# Substitutions in a nanobody against a DeoR-like protein

The target is a DeoR-like protein with a helix-turn-helix (HTH) domain, from Bacteroidota.

Target sequence, possibly a single domain: MLKGERQALILSKLQEDKKVLSSDLSMQLNVSEDTIRRDLKELASEGKLLKVHGGAIITSQNLYAYKENEIYDHDKKL

Starting nanobody, numbered sequentially along the chain: QVQLVESGGGLVQAEGSLRLSCLVSGDGVRLLLVGWYRQAPGKQREFVARIWVNGSTEYADSVRGRFTISKDNSKKTLYLQMGSLQPEDTAVYYCRLTFRGTYWGQGTQVTVSS

This is the structural model for those sequences.
């Protein structure tokens, strides 16, 4: 599985679940947690997610959009 | 390049069963993360079921125990077996693939009459 394909899967889960755990991603994607941590670091440096302990959460685009129906789902609307 | 085509929708009576298919085509495409979503009139699209790369499945609470997602990698086909159908299951059902990007089918209508 190419890095770009793996990172697309990570972002897909994040957009739906609003948060992801490195351990869950490691199991679901059949890769090491170290690989997931490197992916999360790279995606965070690109502004596509926020790293937290043990995983990542969806980025907020502003606080007002956060109140609109669980801010982390606004991209799922279209 | 990548196309998803749903089929198998239709009109079915309550408590009935229906099987949806989604044929995926495209050069080099693989069924990495696949799923079904649905949208009833006037409502937001909602998650129904998905299969992860490791083969594990997830279901929305509203369909757990009634619906079964499966795939056939050699046929590039995703399935949704729907049992014990209720009028609340009436919606357009969409298949989704995340491979190198996210792709959607055009949807198939499922209508459950009381």

All structures and effects on binding described here are computed, not measured.

## L32Y

The binder's L32, in CDR1, rests against the target's helical residues E5 and L9. What happens when it becomes tyrosine?

The predicted effect is positive, and L32Y is carried forward. Y32 keeps that packing, reaches the target's M1 and hydrogen-bonds to E5, while the binder's V53 also gains contact with M1. Broader coverage of this partly nonpolar patch may be what helps at this stage.

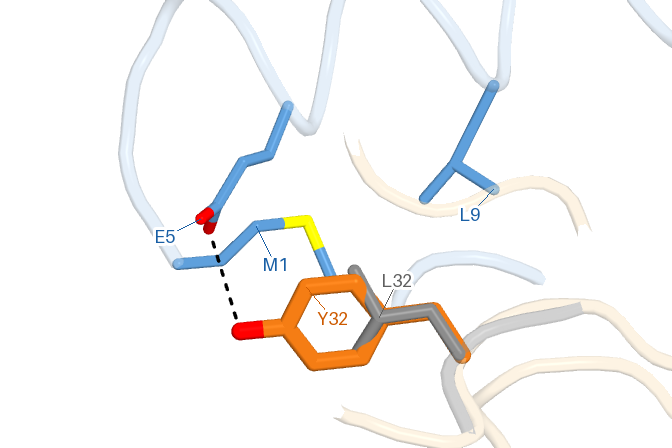
L32Y beside target M1, E5 and L9, with the old side chain gray, the new one orange and target residues blue. Each close-up shows one of several predicted models, with close polar atoms joined by dashes; the description keeps to bonds found in a majority of the models.

## W52T

In CDR2, W52 lies against the target's K13, Q28 and L29. How does threonine fare in its place?

This candidate is far less likely to bind, by the model, and cannot be placed reliably on the target. Threonine is probably too small to replace the broad ring that spans these side chains.

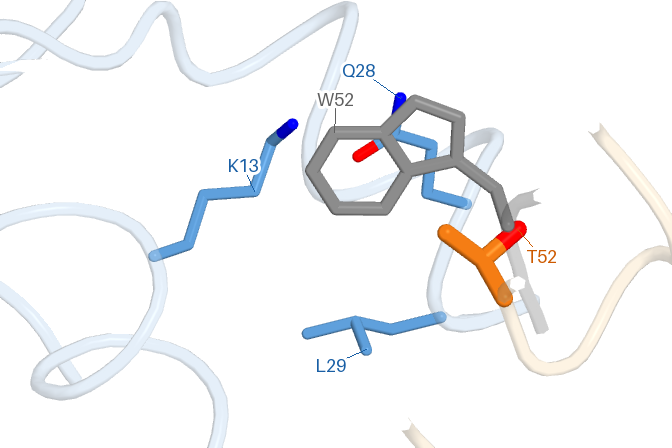
W52T with target K13, Q28 and L29.

## N54S

N54, also in CDR2, touches the target's M27 and Q28 and hydrogen-bonds to their backbone. What would serine do here?

It scores above the best design so far and is kept. S54 bonds to the backbone of both residues, and the pose shifts: the binder's S56 meets target Q28, and its E58 forms a salt bridge with K13, though near the like-charged D17. The binder's V53 loses its backbone bond to Q28, and T98 its packing on target S12. The shorter side chain may let the loop settle more favorably.

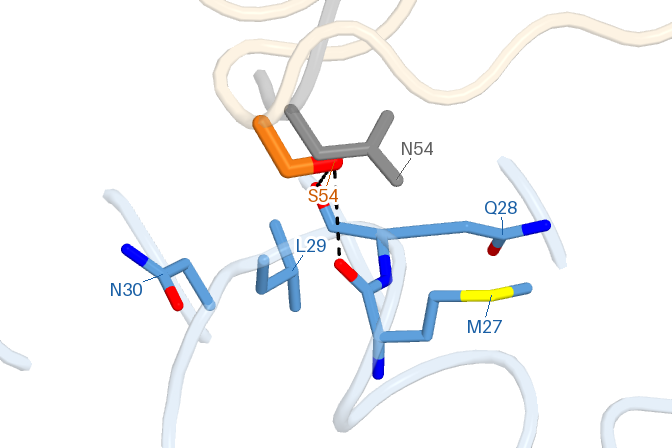
N54S with target M27, Q28, L29 and N30.

## V53A

Next door, V53 contacts the target's M1 and L29. What follows from trimming it to alanine?

The substitution is predicted to diminish binding, so valine stays. A53 makes no lasting contact, and the binder's S54 loses its backbone-to-backbone bond with target Q28. Valine's branches seem both to cover nonpolar surface and to steady the loop.

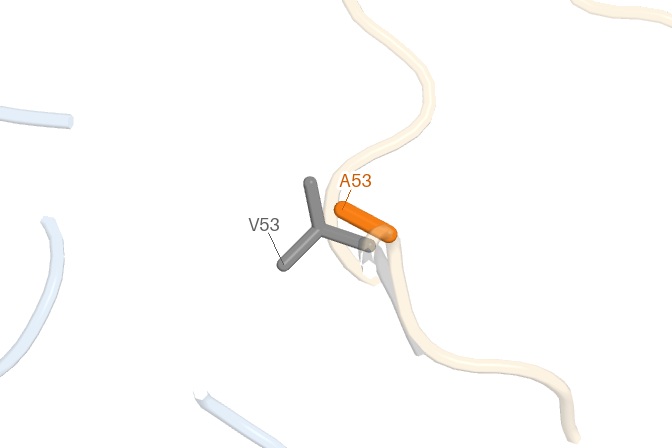
V53A, with no target residue near enough to draw.

## S56D + R100K

S56 sits against the target's Q28, while R100 in CDR3 packs and forms a salt bridge with target E5. How do aspartate and lysine fare together?

The predicted effect is strongly negative, and no dependable pose emerges. Aspartate may bring unwelcome charge beside Q28, or lysine may grip E5 less well than arginine's broad tip. The pair does not reveal which matters.

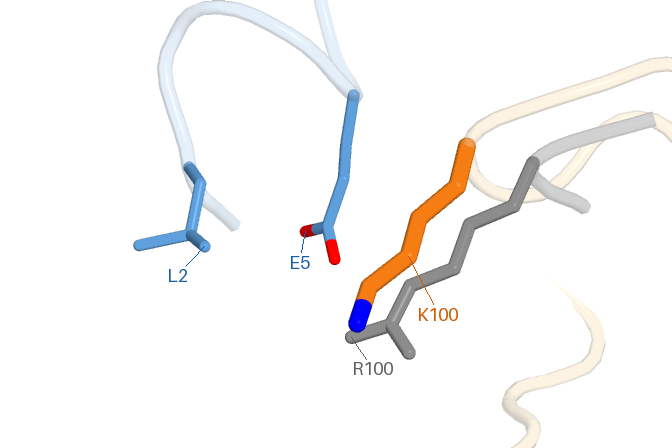
R100K with target L2 and E5.

## E58S

The binder's E58, in CDR2, pairs with the target's K13 but also lies near D17. What is the net result of an uncharged serine?

The candidate scores far below the best design so far, with no trustworthy placement. The attraction to K13 probably outweighs any repulsion from D17.

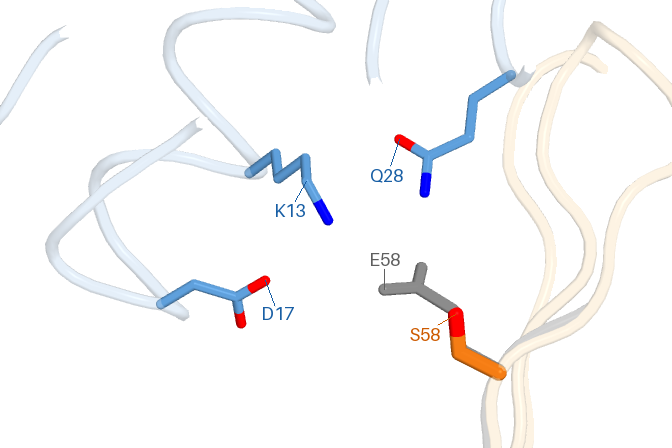
E58S laid onto the earlier pose, with target K13, D17 and Q28.

## E58W + F99D

Suppose that same partner of target K13 becomes tryptophan, while F99 in CDR3, which only grazes target E5, becomes aspartate. What then?

Binding is much less likely, by the model, and the pose is again uncertain. Losing the K13 salt bridge could be enough, as E58S suggests, although a new acid near E5 may add to the cost.

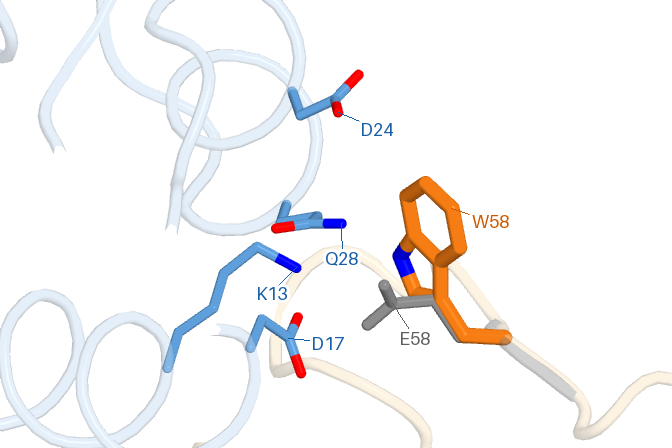
E58W laid onto the earlier pose, with target K13, D17, D24 and Q28.

## S56A + T98N

S56 contacts the target's Q28, and T98 in CDR3 leans on target L9. What do alanine and asparagine bring?

Together they are predicted to boost binding, and both are carried forward. A56 still rests on Q28, while N98 trades the L9 contact for a hydrogen bond to target S12. An amide suits that small polar partner, but this candidate alone cannot divide the credit.

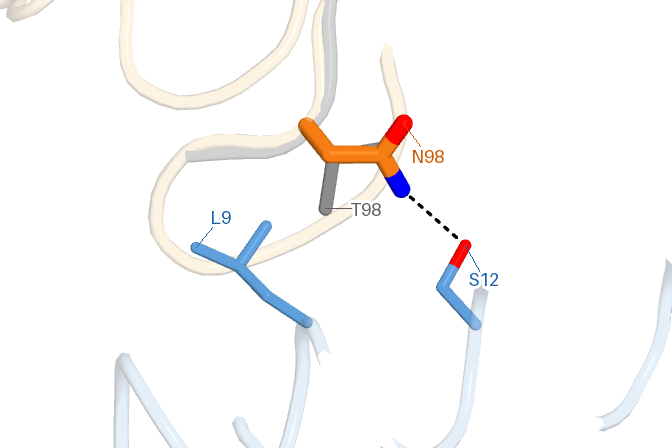
T98N with target L9 and S12.

## Y32K

Y32 covers the target's M1, E5 and L9 and hydrogen-bonds to E5. How does lysine, opposite in charge to E5, compare?

It scores far below tyrosine. K32 does form a salt bridge with E5 and still touches M1, but the packing on E5 and L9 disappears, as does that of the binder's R100 on E5. A charge pair apparently cannot repay the lost nonpolar coverage.

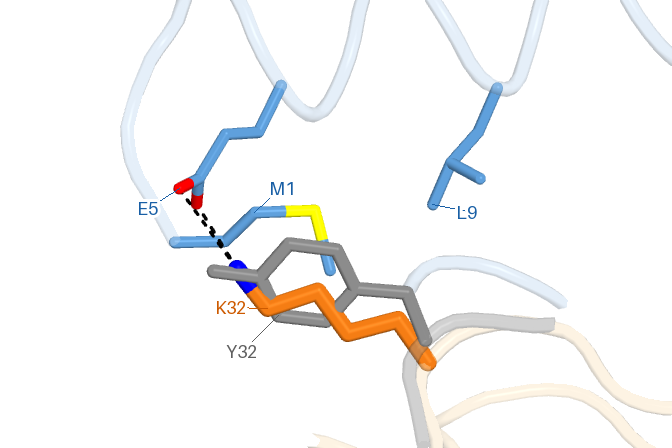
Y32K with target M1, E5 and L9.

## F99Y

The binder's F99 only brushes target E5. Does adding a hydroxyl matter?

The predicted effect is neutral, and phenylalanine stays. Y99 has no persistent contact with the target, so the hydroxyl seems to find nothing to do.

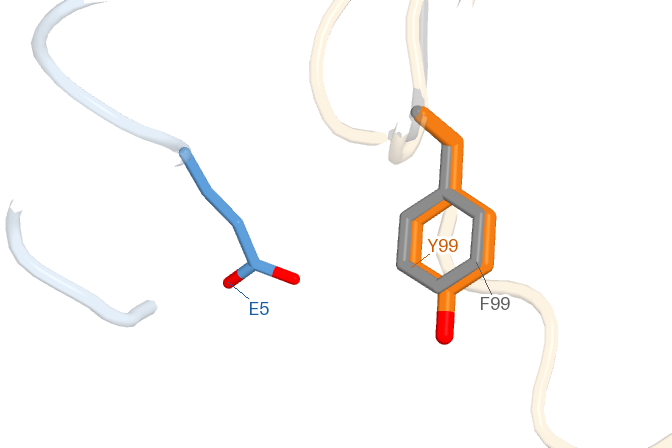
F99Y with target E5.

## Y32F

The hydroxyl of Y32 bonds to target E5, while its ring lies on M1, E5 and L9. What happens with the ring alone?

The candidate is about as likely to bind, by the model, and Y32 is retained. F32 preserves the packing without the hydrogen bond, which suggests that the bond contributes little.

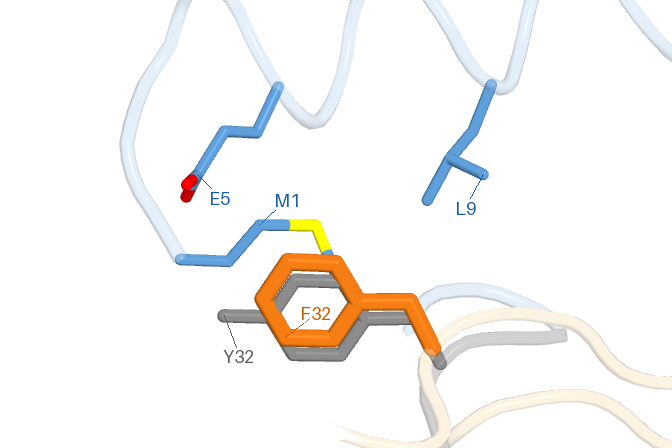
Y32F with target M1, E5 and L9.

## Y32L + N98T

Y32 spans the target's M1, E5 and L9, and N98 bonds to target S12. What if both return to their starting residues?

The pair is predicted to diminish binding and is dropped. L32 keeps the packing but not the bond to E5, and T98 exchanges S12 for L9. As the pose shifts, the binder's V53 leaves target M1 and S54 loses its backbone-to-backbone bond with Q28. Either substitution could be responsible on this evidence.

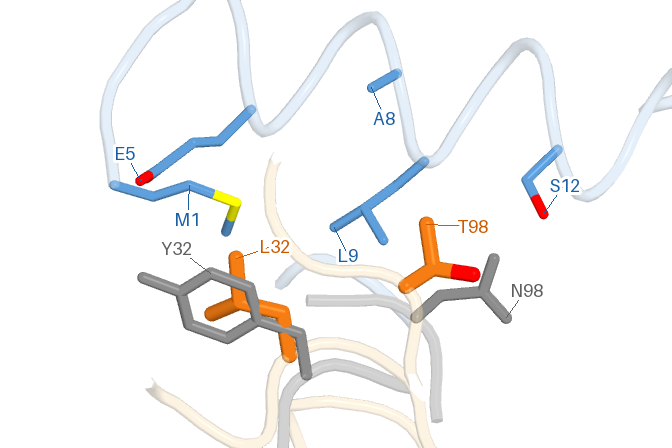
Y32L + N98T with target M1, E5, A8, L9 and S12.

## F99L + G101K

In CDR3, F99 scarcely meets target E5, and G101 has no regular partner. What comes of leucine and lysine here?

The predicted effect is negative. L99 only skims the target's A8 and L9, and K101 finds no steady contact. Meanwhile, target E5 loses its hydrogen bond to the binder's Y32 and its packing with R100, so the pair may disturb its neighbors indirectly.

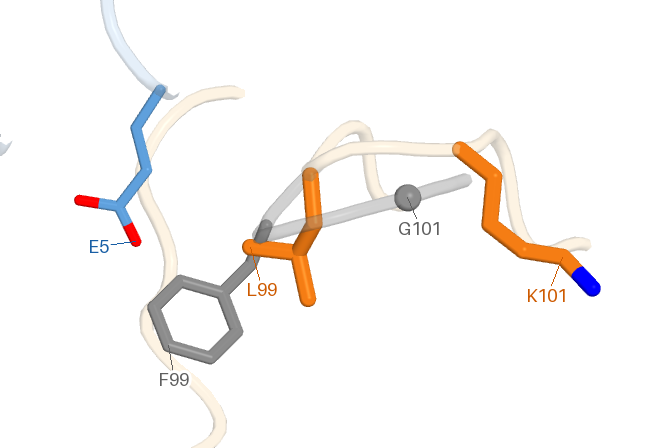
F99L + G101K with target E5.

## G101L

How does leucine alone fare in place of the binder's G101, which makes no stable contact with the target?

It scores level with the best design so far and is not adopted. The pose shifts, but L101 gains no lasting contact, so the extra bulk appears to go unused.

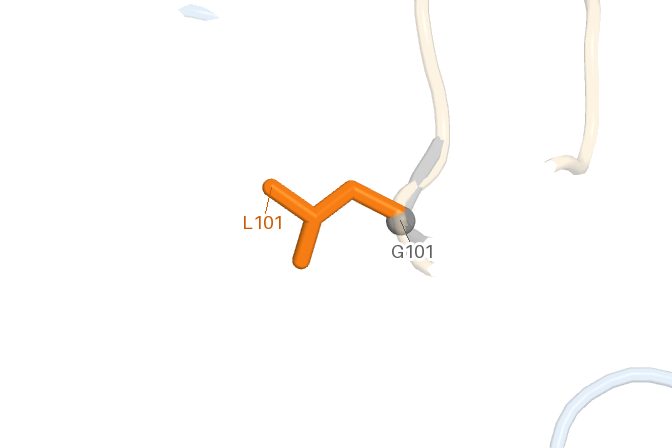
G101L, with no target residue in drawing range.

## R96H

R96 in CDR3 forms a salt bridge with the target's E16. What does histidine do there?

It is predicted to diminish binding sharply, leaving no credible pose. Histidine is shorter and mostly uncharged at neutral pH, so it probably cannot sustain the bridge.

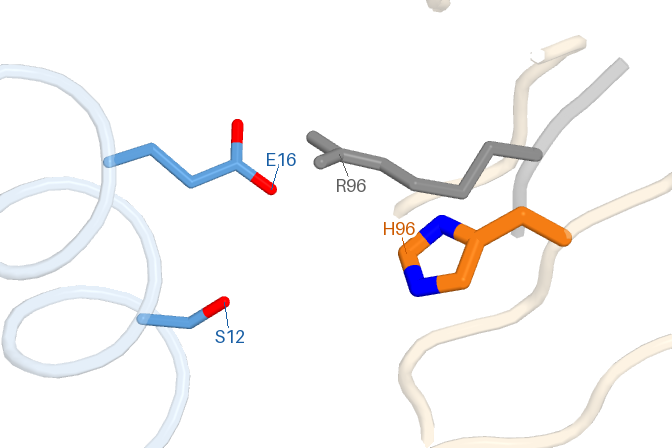
R96H with target S12 and E16.

## R100I

The binder's R100 offers target E5 both packing and a salt bridge. What is the effect of nonpolar isoleucine?

This candidate is less likely to bind, by the model, so arginine stays. The pose moves, and I100 hardly reaches E5. The position seems to want both length and positive charge.

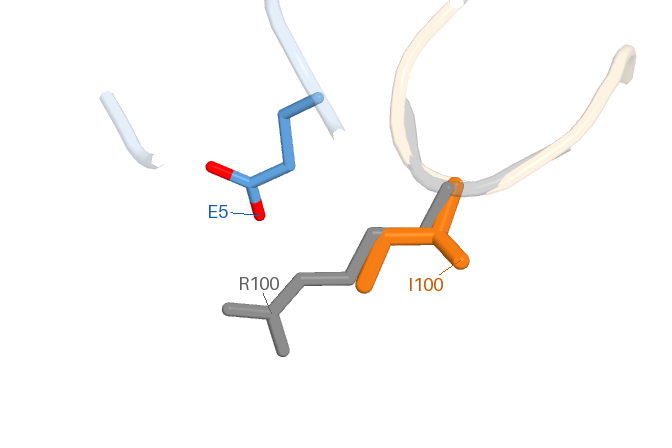
R100I with target E5.

## G101I

The binder's G101 still has no steady target partner. Does the branched side chain of isoleucine make a difference?

Predicted binding is essentially unchanged, and glycine remains. Like leucine, I101 finds no consistent contact, suggesting that this position lies outside the interface.

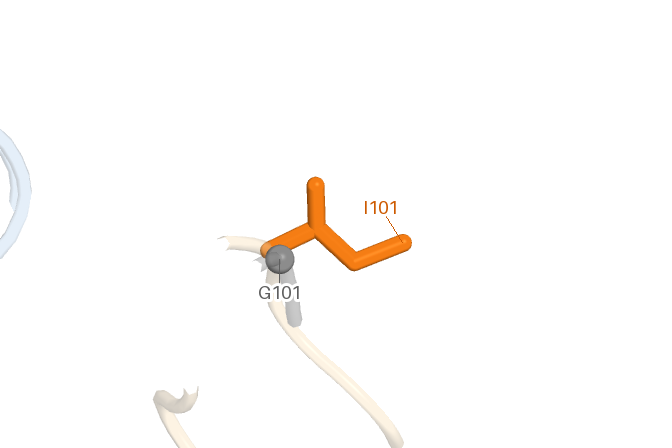
G101I, with no target residue close enough to show.

## Y32L

Y32 packs against target M1, E5 and L9 and bonds to E5. What does leucine do when N98 is left in place?

It scores about the same, and Y32 stays. L32 holds the same packing without the hydrogen bond. This points to N98T as the cause of the earlier pair's decline, and so to the value of the bond to target S12. Tyrosine's initial advantage has faded, perhaps because leucine now reaches M1 too.

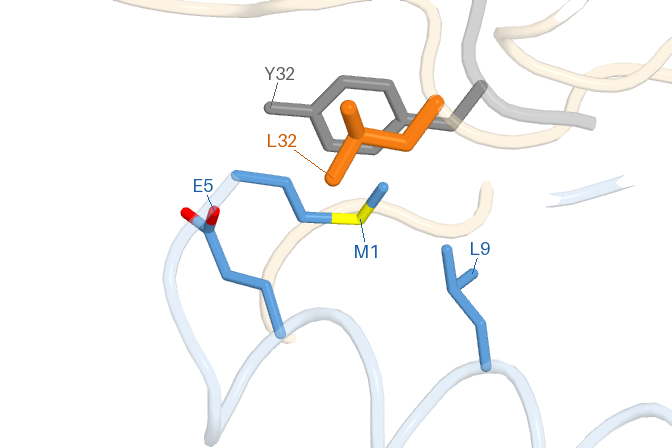
Y32L with target M1, E5 and L9.

## R50N

R50 in CDR2 forms salt bridges with the target's E16 and D17, yet sits near the like-charged K13. Which way does neutral asparagine tip the balance?

The predicted effect is negative, and R50 is kept. N50 merely grazes K13, the pose shifts, and the binder's framework residue Y37 stops packing on E16. The bridges appear to be worth more than relief from the repulsion.

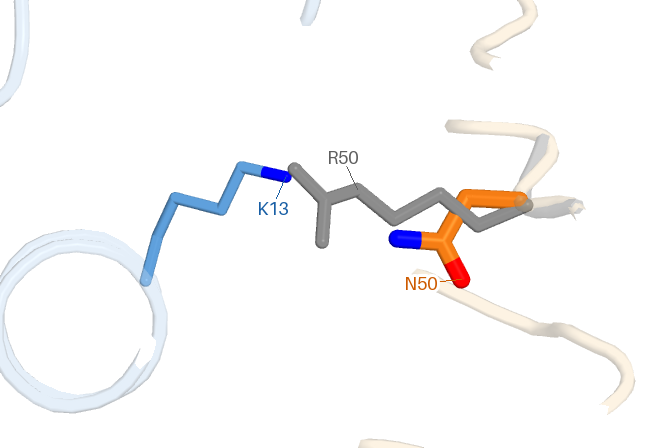
R50N with target K13.

## What this target wants

The best design overall carries L32Y + N54S + S56A + T98N. It scores far above the start, with a confidently modelled interface.

Final sequence: QVQLVESGGGLVQAEGSLRLSCLVSGDGVRLYLVGWYRQAPGKQREFVARIWVSGATEYADSVRGRFTISKDNSKKTLYLQMGSLQPEDTAVYYCRLNFRGTYWGQGTQVTVSS

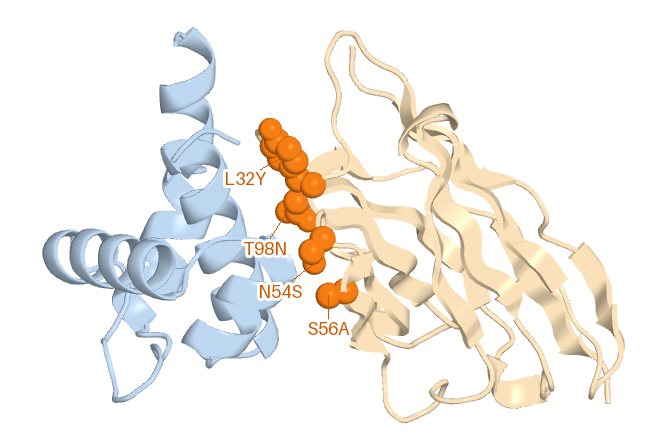
The final complex, with the target pale blue, the binder pale orange and the side chains that differ from the start as orange spheres.

The predictions favor matching the target's charges with long, oppositely charged binder side chains: R96 for E16, R50 for E16 and D17, E58 for K13, and R100 for E5. Every candidate that replaces one of these scores lower, even where a like charge sits nearby.

They also favor nonpolar coverage. Binder position 32 takes tyrosine, phenylalanine or leucine over the target's M1, E5 and L9. W52 supplies a broad ring against target K13, Q28 and L29, and V53 a branched side chain against M1 and L29. The binder's L33 and Y37 contact target L9 and E16, respectively, but are untested.

For hydrogen bonds, the predictions favor a small serine at binder position 54, against the backbone of target M27 and Q28, and asparagine at 98, facing S12. A56 is compatible with target Q28, though its own contribution is unknown.

By the model, the things to avoid are shrinking W52 or V53, removing the salt bridges, and trading the packing at binder position 32 for a charge. Tyrosine at 99 and nonpolar bulk at 101 bring no predicted gain.